The target is a phosphopantetheine-binding protein from the Rhizobium/Agrobacterium group, possibly one domain of a longer chain. Proteins of this family carry a phosphopantetheine arm that holds intermediates as thioesters.

Target sequence: GYVAPEGAVEETLAAIWADLLRVERVGRHDNFFELGGHSLLAVRAVNRLASVFTIDVTLRSLFERPIMTDQAAYIEARLAISVAPSQGHREIEI

The starting binder is an antibody Fv, a heavy and a light variable domain. Starting sequence: VH: QVQLVQSGAEVKKPGSSVKVSCKASGGFARYVIISWVRQAPGQGLEWMGGIVPLYGRTNYAQKFQGRVTITADESTSTAYMELSSLRSEDTAVYYCARQDYGYSLNPFDYWGRGTLVTVSS VL: DIQMTQSPSTLSASVGDRVTITCRASEGGSDLVAWYQQKPGKAPKLLIYKASTLQSGVPSRFSGSRSGTEFTLTISSLQPDDFATYYCQQYYFNLSTFGGGTKVEIK

Numbering is sequential along each chain. The site combines helical surface (target A8 to D19, S51 to F53, R78 to A80) with neighboring loops (T54, I55, I81, V83). It offers greasy patches, exposed backbone and the charged residues E11, D19 and R48. Heavy CDR-H2 covers the loop side, while heavy CDR-H3 and the light chain cover the first helix. All structures here are computer models, and every outcome is a prediction computed from those modelled interfaces, not a measurement. Each variant is compared with the working design, the best one so far.

## Variant 1: heavy R57F, light L95V

The edits are R to F at heavy position 57 (CDR-H2) and L to V at light position 95 (CDR-L3). Heavy R57 hydrogen-bonds through its side chain to the backbone of target T54, R78, L79 and I81, and lies against I55, L79 and V83. Light L95 only grazes V52.

The variant scores far below the working design, which stays unchanged. The binder is modelled in a different pose, with heavy F57 against Y74, A77, R78 and I81, and light V95 without steady contact. A likely factor is that phenylalanine has no polar side-chain group to replace arginine's hydrogen bonds.

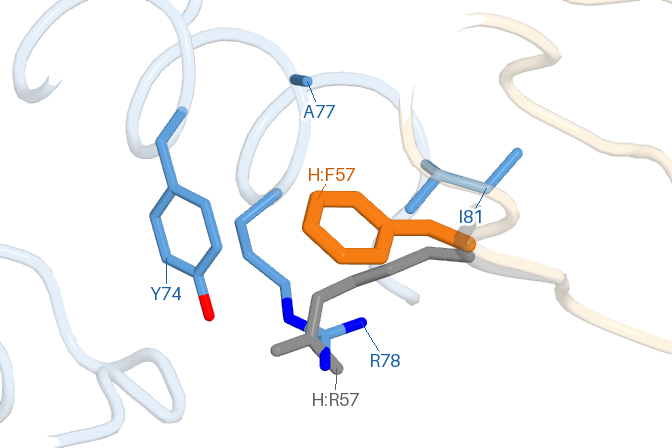
Heavy R57F near target Y74, A77, R78 and I81, with the old binder laid onto the new pose; the old side chain is gray, the new one orange and the target blue. Here and below, any dashes link polar atoms that lie close in one sampled model; the text goes by what most predictions agree on, which may be fewer bonds.

## Variant 2: heavy Y55F, heavy S104T

Y becomes F at heavy position 55 (CDR-H2), and S becomes T at heavy position 104 (CDR-H3). Heavy Y55 hydrogen-bonds to target E76 and rests on L79 and A80; heavy S104 hydrogen-bonds to E11.

The pair is predicted to be severely damaging, so neither edit is kept. The model gives no reliable placement, hence no new contacts to read. Phenylalanine lacks the hydroxyl of tyrosine, which may matter near E76, but threonine keeps a hydroxyl, and the two edits cannot be separated.

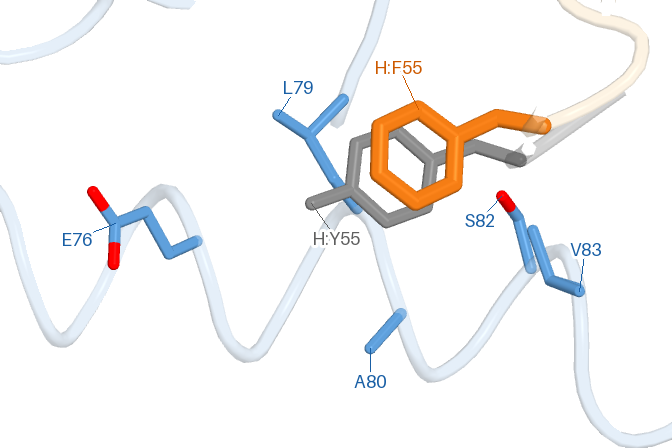
Heavy Y55F with target E76, L79, A80, S82 and V83.

## Variant 3: light G29V, light Y92H

The edits are G to V at light position 29 (CDR-L1) and Y to H at light position 92 (CDR-L3). Light G29 lightly touches target A15, A18 and D19, while light Y92 covers T12 and A15.

This variant is predicted to impair binding, and the working design stands. Light H92 still meets T12 but loses A15, and V29 keeps only a light touch on A15. Nearby, light S30 moves against A15 as light E27 loses its packing on D19. Histidine's smaller, more polar ring probably covers this greasy patch less well, though G29V may share the blame.

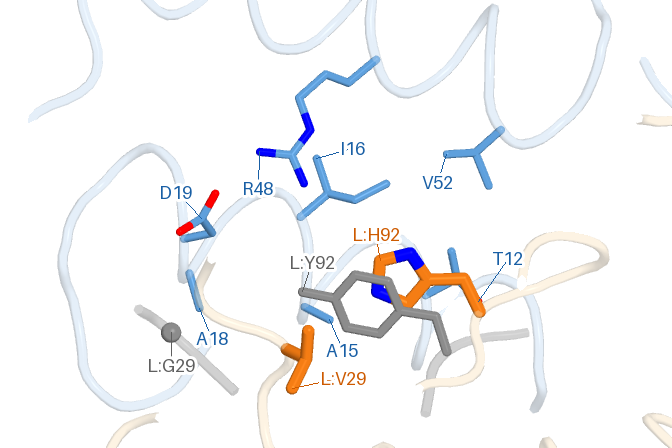
Light Y92H and G29V with target T12, A15, I16, A18, D19, R48 and V52.

## Variant 4: heavy G56F, heavy N59P

Both edits fall in CDR-H2: G to F at heavy position 56 and N to P at heavy position 59. Heavy G56 makes only slight contact with target V83. Heavy N59 uses its side chain to hydrogen-bond to the backbone of V52, and sits against T54.

In the prediction the variant comes out far behind; neither edit is carried forward. The pose shifts. Heavy F56 reaches R90 and I92, but P59 merely brushes T54, and heavy R57 loses its packing on I55. New contacts from heavy Y103 to G7 and light I2 to R48 do not make up for this. Proline's side chain cannot hydrogen-bond as asparagine's does, a plausible part of the cost.

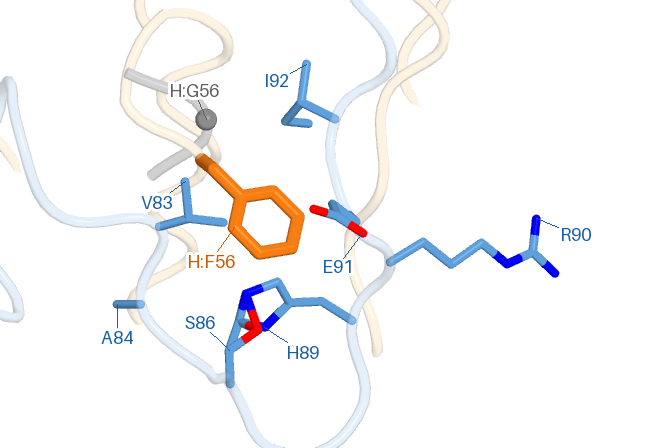
Heavy G56F with target V83, A84, S86, H89, R90, E91 and I92.

## Variant 5: heavy L105P, light L32P

Proline replaces L at heavy position 105 (CDR-H3) and at light position 32 (CDR-L1). Heavy L105 lies on target A8, and its backbone hydrogen-bonds to E11. Light L32 has only a faint contact with E11.

The double edit is predicted to destabilize the complex strongly, and the working design is retained. No trustworthy pose emerges, so the new contacts are unknown. Proline stiffens the chain, which may upset either loop; which edit does more harm is unclear.

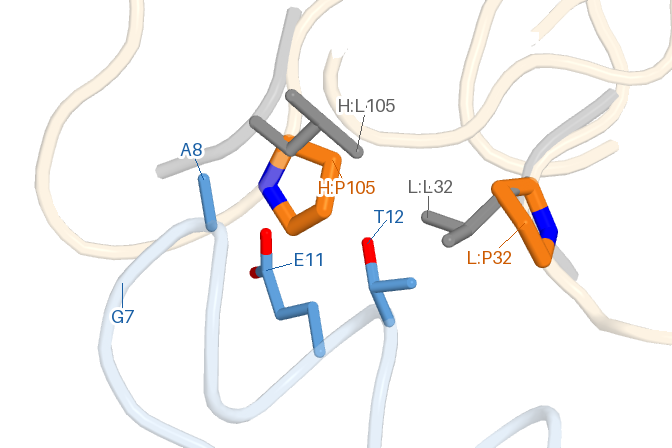
Heavy L105P and light L32P with target G7, A8, E11 and T12, the variant laid onto the earlier design's pose.

## Variant 6: heavy S104G, light G28A

Here S becomes G at heavy position 104 (CDR-H3) and G becomes A at light position 28 (CDR-L1). Heavy S104 hydrogen-bonds to target E11, and the backbone of light G28 hydrogen-bonds to D19.

The variant scores far below the working design, so both edits are dropped. Again the model settles on no dependable pose. Glycine has no side chain to replace serine's hydrogen bond, which may contribute, but the effect of G28A cannot be told apart.

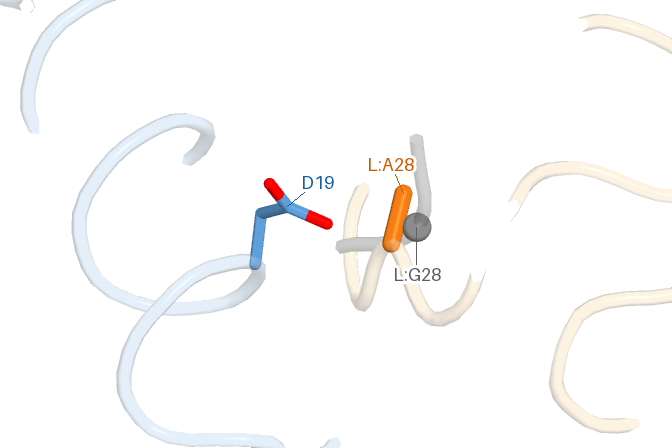
Light G28A beside target D19.

## Variant 7: heavy T58S

A single edit changes T to S at heavy position 58 (CDR-H2). Heavy T58 makes only glancing contact with target T54.

The edit is predicted to be advantageous, and S58 joins the working design. The new serine touches T54 just as lightly, although the pose shifts. Serine is smaller than threonine and keeps the hydroxyl, but the listed contacts do not explain the gain.

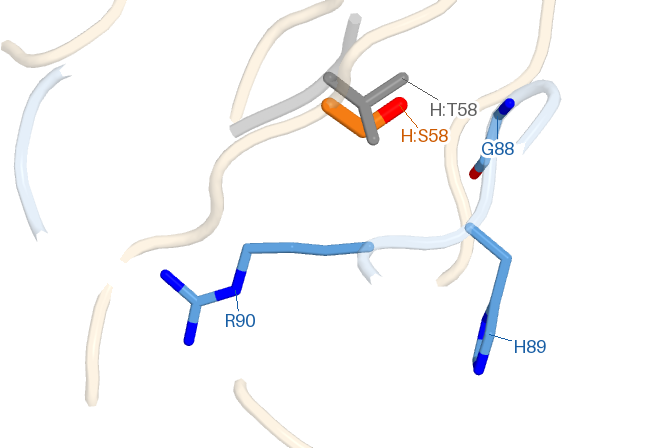
Heavy T58S with target G88, H89 and R90.

## Variant 8: heavy L105I, light F93W

The edits are L to I at heavy position 105 (CDR-H3) and F to W at light position 93 (CDR-L3). Heavy L105 rests on target A8 and makes a backbone hydrogen bond to E11. Light F93 lies against A8, T12 and F53, with a backbone hydrogen bond to T12.

The pair is predicted to be tolerated, scoring about level, and the working design does not change. Heavy I105 keeps its hydrogen bond and touches both A8 and E11. Light W93 also keeps its hydrogen bond, gaining L79 but losing A8 in a shifted pose. The similar greasy character of the side chains fits a near-neutral result, though opposite effects could also cancel.

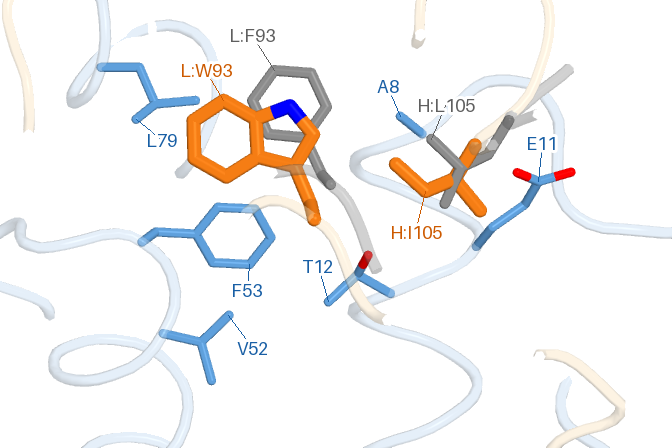
Light F93W and heavy L105I with target A8, E11, T12, V52, F53 and L79.

## Variant 9: light G28R, light S30A

Two CDR-L1 edits come together: G to R at light position 28 and S to A at light position 30. The backbone of light G28 hydrogen-bonds to target D19; light S30 has a slight contact with A15.

The variant comes out behind in the prediction, and neither edit is kept. Light R28 retains the backbone hydrogen bond and lies along D19 and R22, A30 settles on A15, and light F93 gains L79, all in a shifted pose. More contact does not help here. One possible reason is that arginine's charge, welcome beside D19, is repelled by R22.

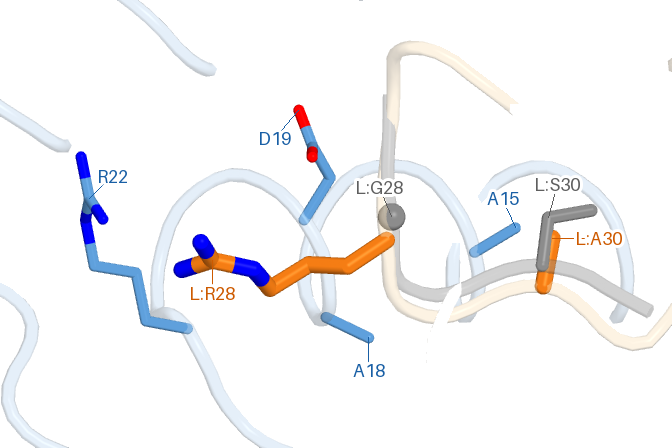
Light G28R and S30A with target A15, A18, D19 and R22.

## Variant 10: heavy P107G, light F93W

The edits are P to G at heavy position 107 (CDR-H3) and, again, F to W at light position 93. Heavy P107 has no steady target contact. Light F93 covers target A8, T12 and F53 and keeps its backbone hydrogen bond to T12.

The pair is predicted to improve binding, and both edits enter the working design. Light W93 now spans A8, V9, T12, F53 and L79 with its hydrogen bond intact. Light Y92 gains V52, and heavy N59 moves its hydrogen bond from the backbone of V52 to that of S51. Tryptophan's larger aromatic surface suits this greasy patch, but G107 may also contribute without touching the target.

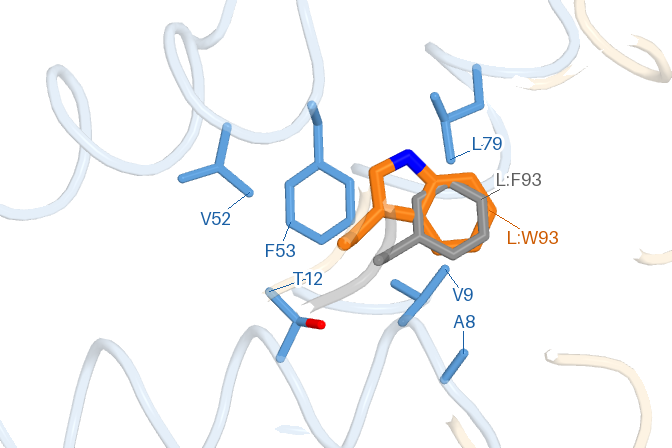
Light F93W with target A8, V9, T12, V52, F53 and L79.

## Variant 11: heavy S104K, light E27Y

S changes to K at heavy position 104 (CDR-H3), and E to Y at light position 27 (CDR-L1). Heavy S104 hydrogen-bonds to target E11. Light E27 forms a salt bridge with R48 while lying close to the like-charged D19.

This variant is predicted to impair binding, leaving the working design as it was. Heavy K104 lies against E11 without the former hydrogen bond, light Y27 rests on D19 and R22, and light Y92 loses V52. Uncharged tyrosine cannot replace the salt bridge to R48, a probable cost that cannot be isolated from S104K.

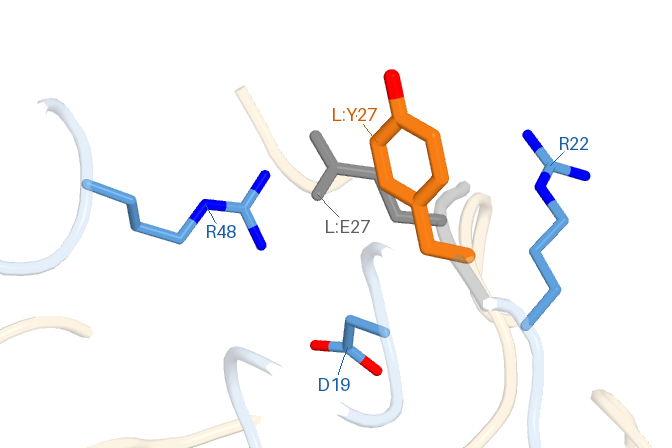
Light E27Y with target D19, R22 and R48.

## Variant 12: heavy Y103G, light S52N

The edits are Y to G at heavy position 103 (CDR-H3) and S to N at light position 52 (CDR-L2). Heavy Y103 grazes target G7, and light S52 has no steady target contact.

The variant scores above the working design, and both edits are adopted. Heavy G103 lightly touches G7 and A8, light N52 still reaches nothing steadily, and light S30 gives up its packing on A15. These contacts do not account for the improvement, nor do they show which edit matters.

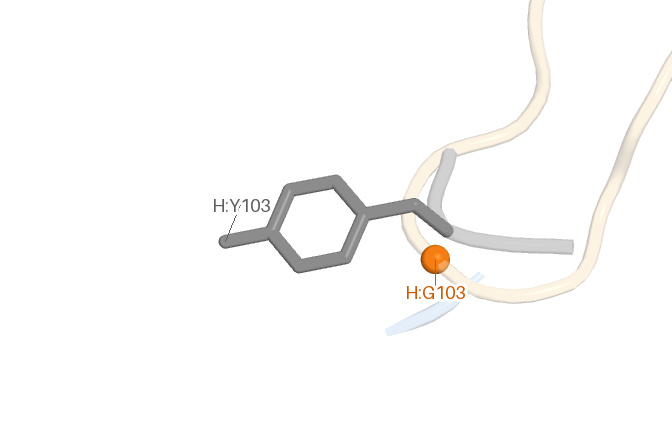
Heavy Y103G, with no target residue close enough to be drawn.

## Variant 13: heavy S58A, heavy L105I

S becomes A at heavy position 58 (CDR-H2), while L becomes I at heavy position 105 (CDR-H3). Heavy S58 just meets target T54; heavy L105 covers A8 and holds E11 through its backbone.

The two edits are predicted to be damaging together, and neither is carried forward. Heavy A58 touches T54 as lightly as before, and I105 keeps the hydrogen bond while meeting A8 and E11. Light Y92, however, loses T12. Alanine lacks serine's hydroxyl, but no listed contact shows that group at work, so the cause stays open.

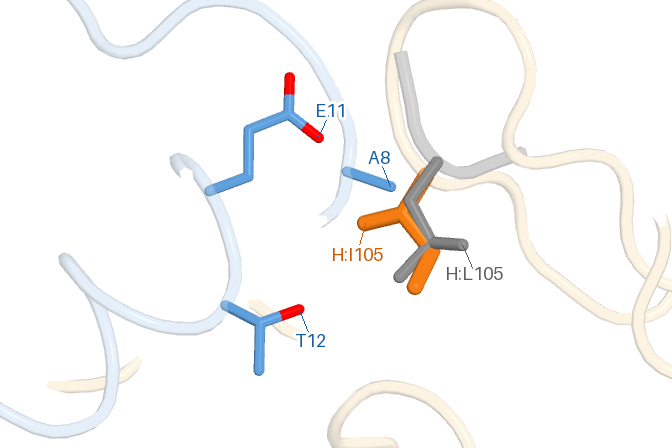
Heavy L105I with target A8, E11 and T12.

## Variant 14: heavy G56P

One edit changes G to P at heavy position 56 (CDR-H2), where the glycine has no steady target contact.

It comes out behind in the prediction, and G56 remains. Heavy P56 lightly meets target S82, and heavy R57 now also leans on T54. With no other edit present, the loss belongs to this change. Proline is far more rigid than glycine, so a strained loop is a reasonable guess.

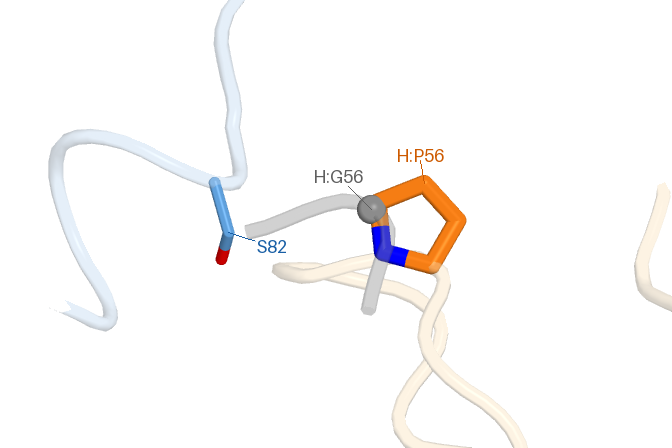
Heavy G56P beside target S82.

## Variant 15: heavy S58L, light W93V

The edits are S to L at heavy position 58 (CDR-H2) and W to V at light position 93 (CDR-L3). Heavy S58 brushes target T54. Light W93 covers A8, V9, T12, F53 and L79 and hydrogen-bonds to T12 through its backbone.

The variant is predicted to destabilize the complex by a wide margin; the working design holds. Light V93 keeps the hydrogen bond but loses V9 and L79. Heavy L58 still only brushes T54, and heavy Y55 loses A80. In the shifted pose, new contacts from heavy R57 to T54, light S30 to A15 and light R66 to the backbone of E24 do not compensate. Valine's smaller surface likely contributes, with S58L an unresolved partner.

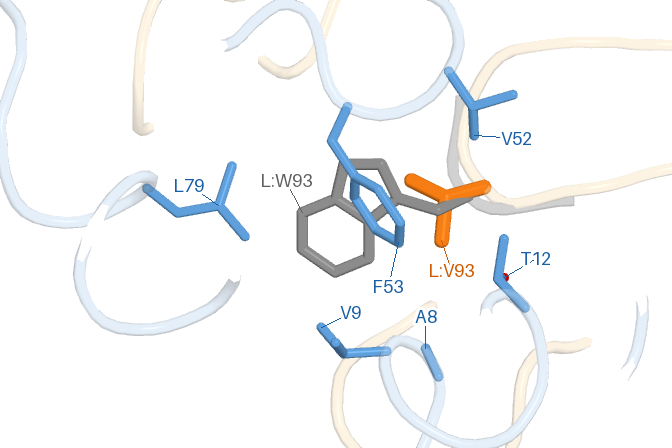
Light W93V with target A8, V9, T12, V52, F53 and L79.

## Variant 16: heavy G56K, heavy L105Y

G changes to K at heavy position 56 (CDR-H2), and L to Y at heavy position 105 (CDR-H3). Heavy G56 has no steady contact; heavy L105 sits on target A8 with its backbone hydrogen-bonded to E11.

Far below the working design in score, the variant is set aside. Heavy K56 still finds no steady partner. Heavy Y105 lies against A8 and E11, but its backbone hydrogen bond is gone, as is the one from heavy S104 to E11. Tyrosine's bulk may disturb this tight spot, though G56K could add to the loss.

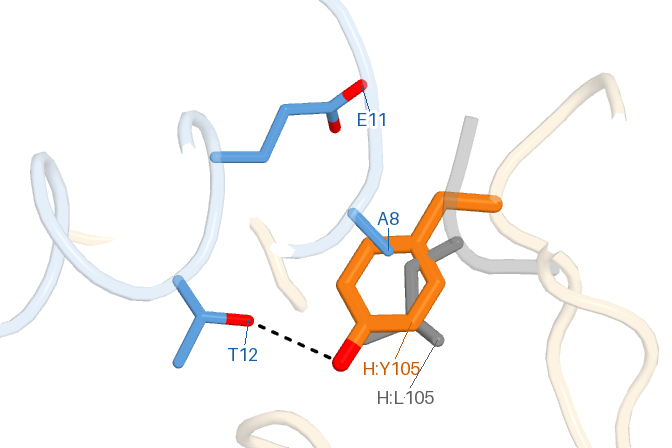
Heavy L105Y with target A8, E11 and T12.

## Variant 17: heavy Y55R, light W93V

The edits are Y to R at heavy position 55 (CDR-H2) and W to V at light position 93 (CDR-L3). Heavy Y55 now rests on target L79 and A80, without its earlier hydrogen bond to E76. Light W93 spans A8, V9, T12, F53 and L79.

The pair is predicted to be strongly damaging, and neither edit is kept. Heavy R55 hydrogen-bonds to the backbone of L79 and E93 and lies along L79, V83, E93 and I94. Yet heavy R57 loses I55 and its hydrogen bonds to the backbone of R78 and L79. Light V93 touches V52 and I94 but gives up V9 and L79. The new arginine's contacts may come at the expense of R57's, while valine again offers less surface.

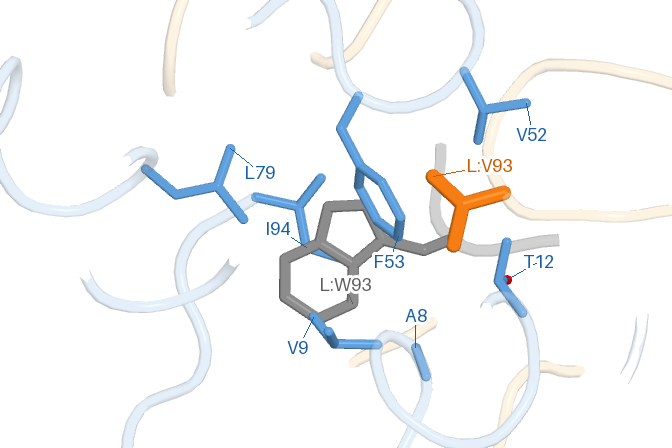
Light W93V with target A8, V9, T12, V52, F53, L79 and I94.

## Variant 18: heavy Y55F, heavy R57L

Two CDR-H2 edits are made: Y to F at heavy position 55 and R to L at heavy position 57. Heavy Y55 rests on target L79 and A80. Heavy R57 hydrogen-bonds to the backbone of T54, R78, L79 and I81 and lies against I55, L79 and V83.

The variant scores far below the working design, which is left unchanged. Its pose is too uncertain to assign contacts. Leucine cannot form arginine's side-chain hydrogen bonds, a likely part of the loss, but Y55F is not tested alone.

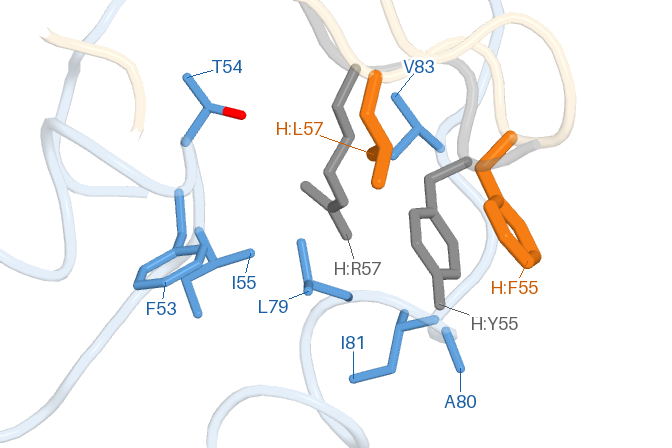
Heavy R57L and Y55F with target F53, T54, I55, L79, A80, I81 and V83, the variant laid onto the earlier design's pose.

## The final design

The best design overall is the one reached at variant 12. It carries S58, G103 and G107 in the heavy chain, and N52 and W93 in the light chain. It is predicted to be far ahead of the starting design, with a confidently modelled interface.

Final sequence: VH: QVQLVQSGAEVKKPGSSVKVSCKASGGFARYVIISWVRQAPGQGLEWMGGIVPLYGRSNYAQKFQGRVTITADESTSTAYMELSSLRSEDTAVYYCARQDYGGSLNGFDYWGRGTLVTVSS VL: DIQMTQSPSTLSASVGDRVTITCRASEGGSDLVAWYQQKPGKAPKLLIYKANTLQSGVPSRFSGSRSGTEFTLTISSLQPDDFATYYCQQYYWNLSTFGGGTKVEIK

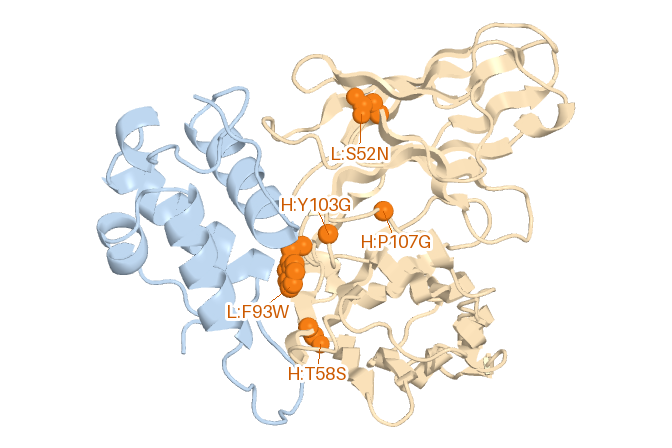
The whole final complex, target pale blue and binder pale orange, with side chains that differ from the start as orange spheres.

## What this target wants from a binder

The predictions favor a polar, backbone-reading CDR-H2. Heavy R57 is its center: a long, charged side chain that hydrogen-bonds to the backbone around target T54 and R78 to I81. Phenylalanine and leucine there both accompany large losses, always with a second edit. Heavy Y55 is best left as tyrosine and N59 as asparagine, though their replacements were also tested only in pairs. Heavy G56 should stay glycine: proline alone is worse, and phenylalanine and lysine appear in poor pairs. At heavy 58, serine beats threonine on its own, while alanine and leucine fare badly in company.

Against the first helix, light position 93 favors a broad aromatic side chain. Tryptophan appears in one level pair and one better pair, and valine in two far worse ones. Light Y92 is a sensible aromatic neighbor to keep. Heavy 105 calls for a modest greasy side chain whose backbone can reach E11: leucine is the safest choice, isoleucine is uncertain, and proline and tyrosine coincide with large losses.

Charge needs matching. Light K50 pairs with E11 and light E27 with R48, and heavy S104 adds a small hydrogen-bonding group at E11; its threonine, glycine and lysine replacements all sit in losing pairs. Light G28 is best left alone, since alanine and arginine both accompany losses. Finally, the gains that came with G103, G107 and N52 show that edits with little or no target contact can matter in the prediction, for reasons the contacts leave open.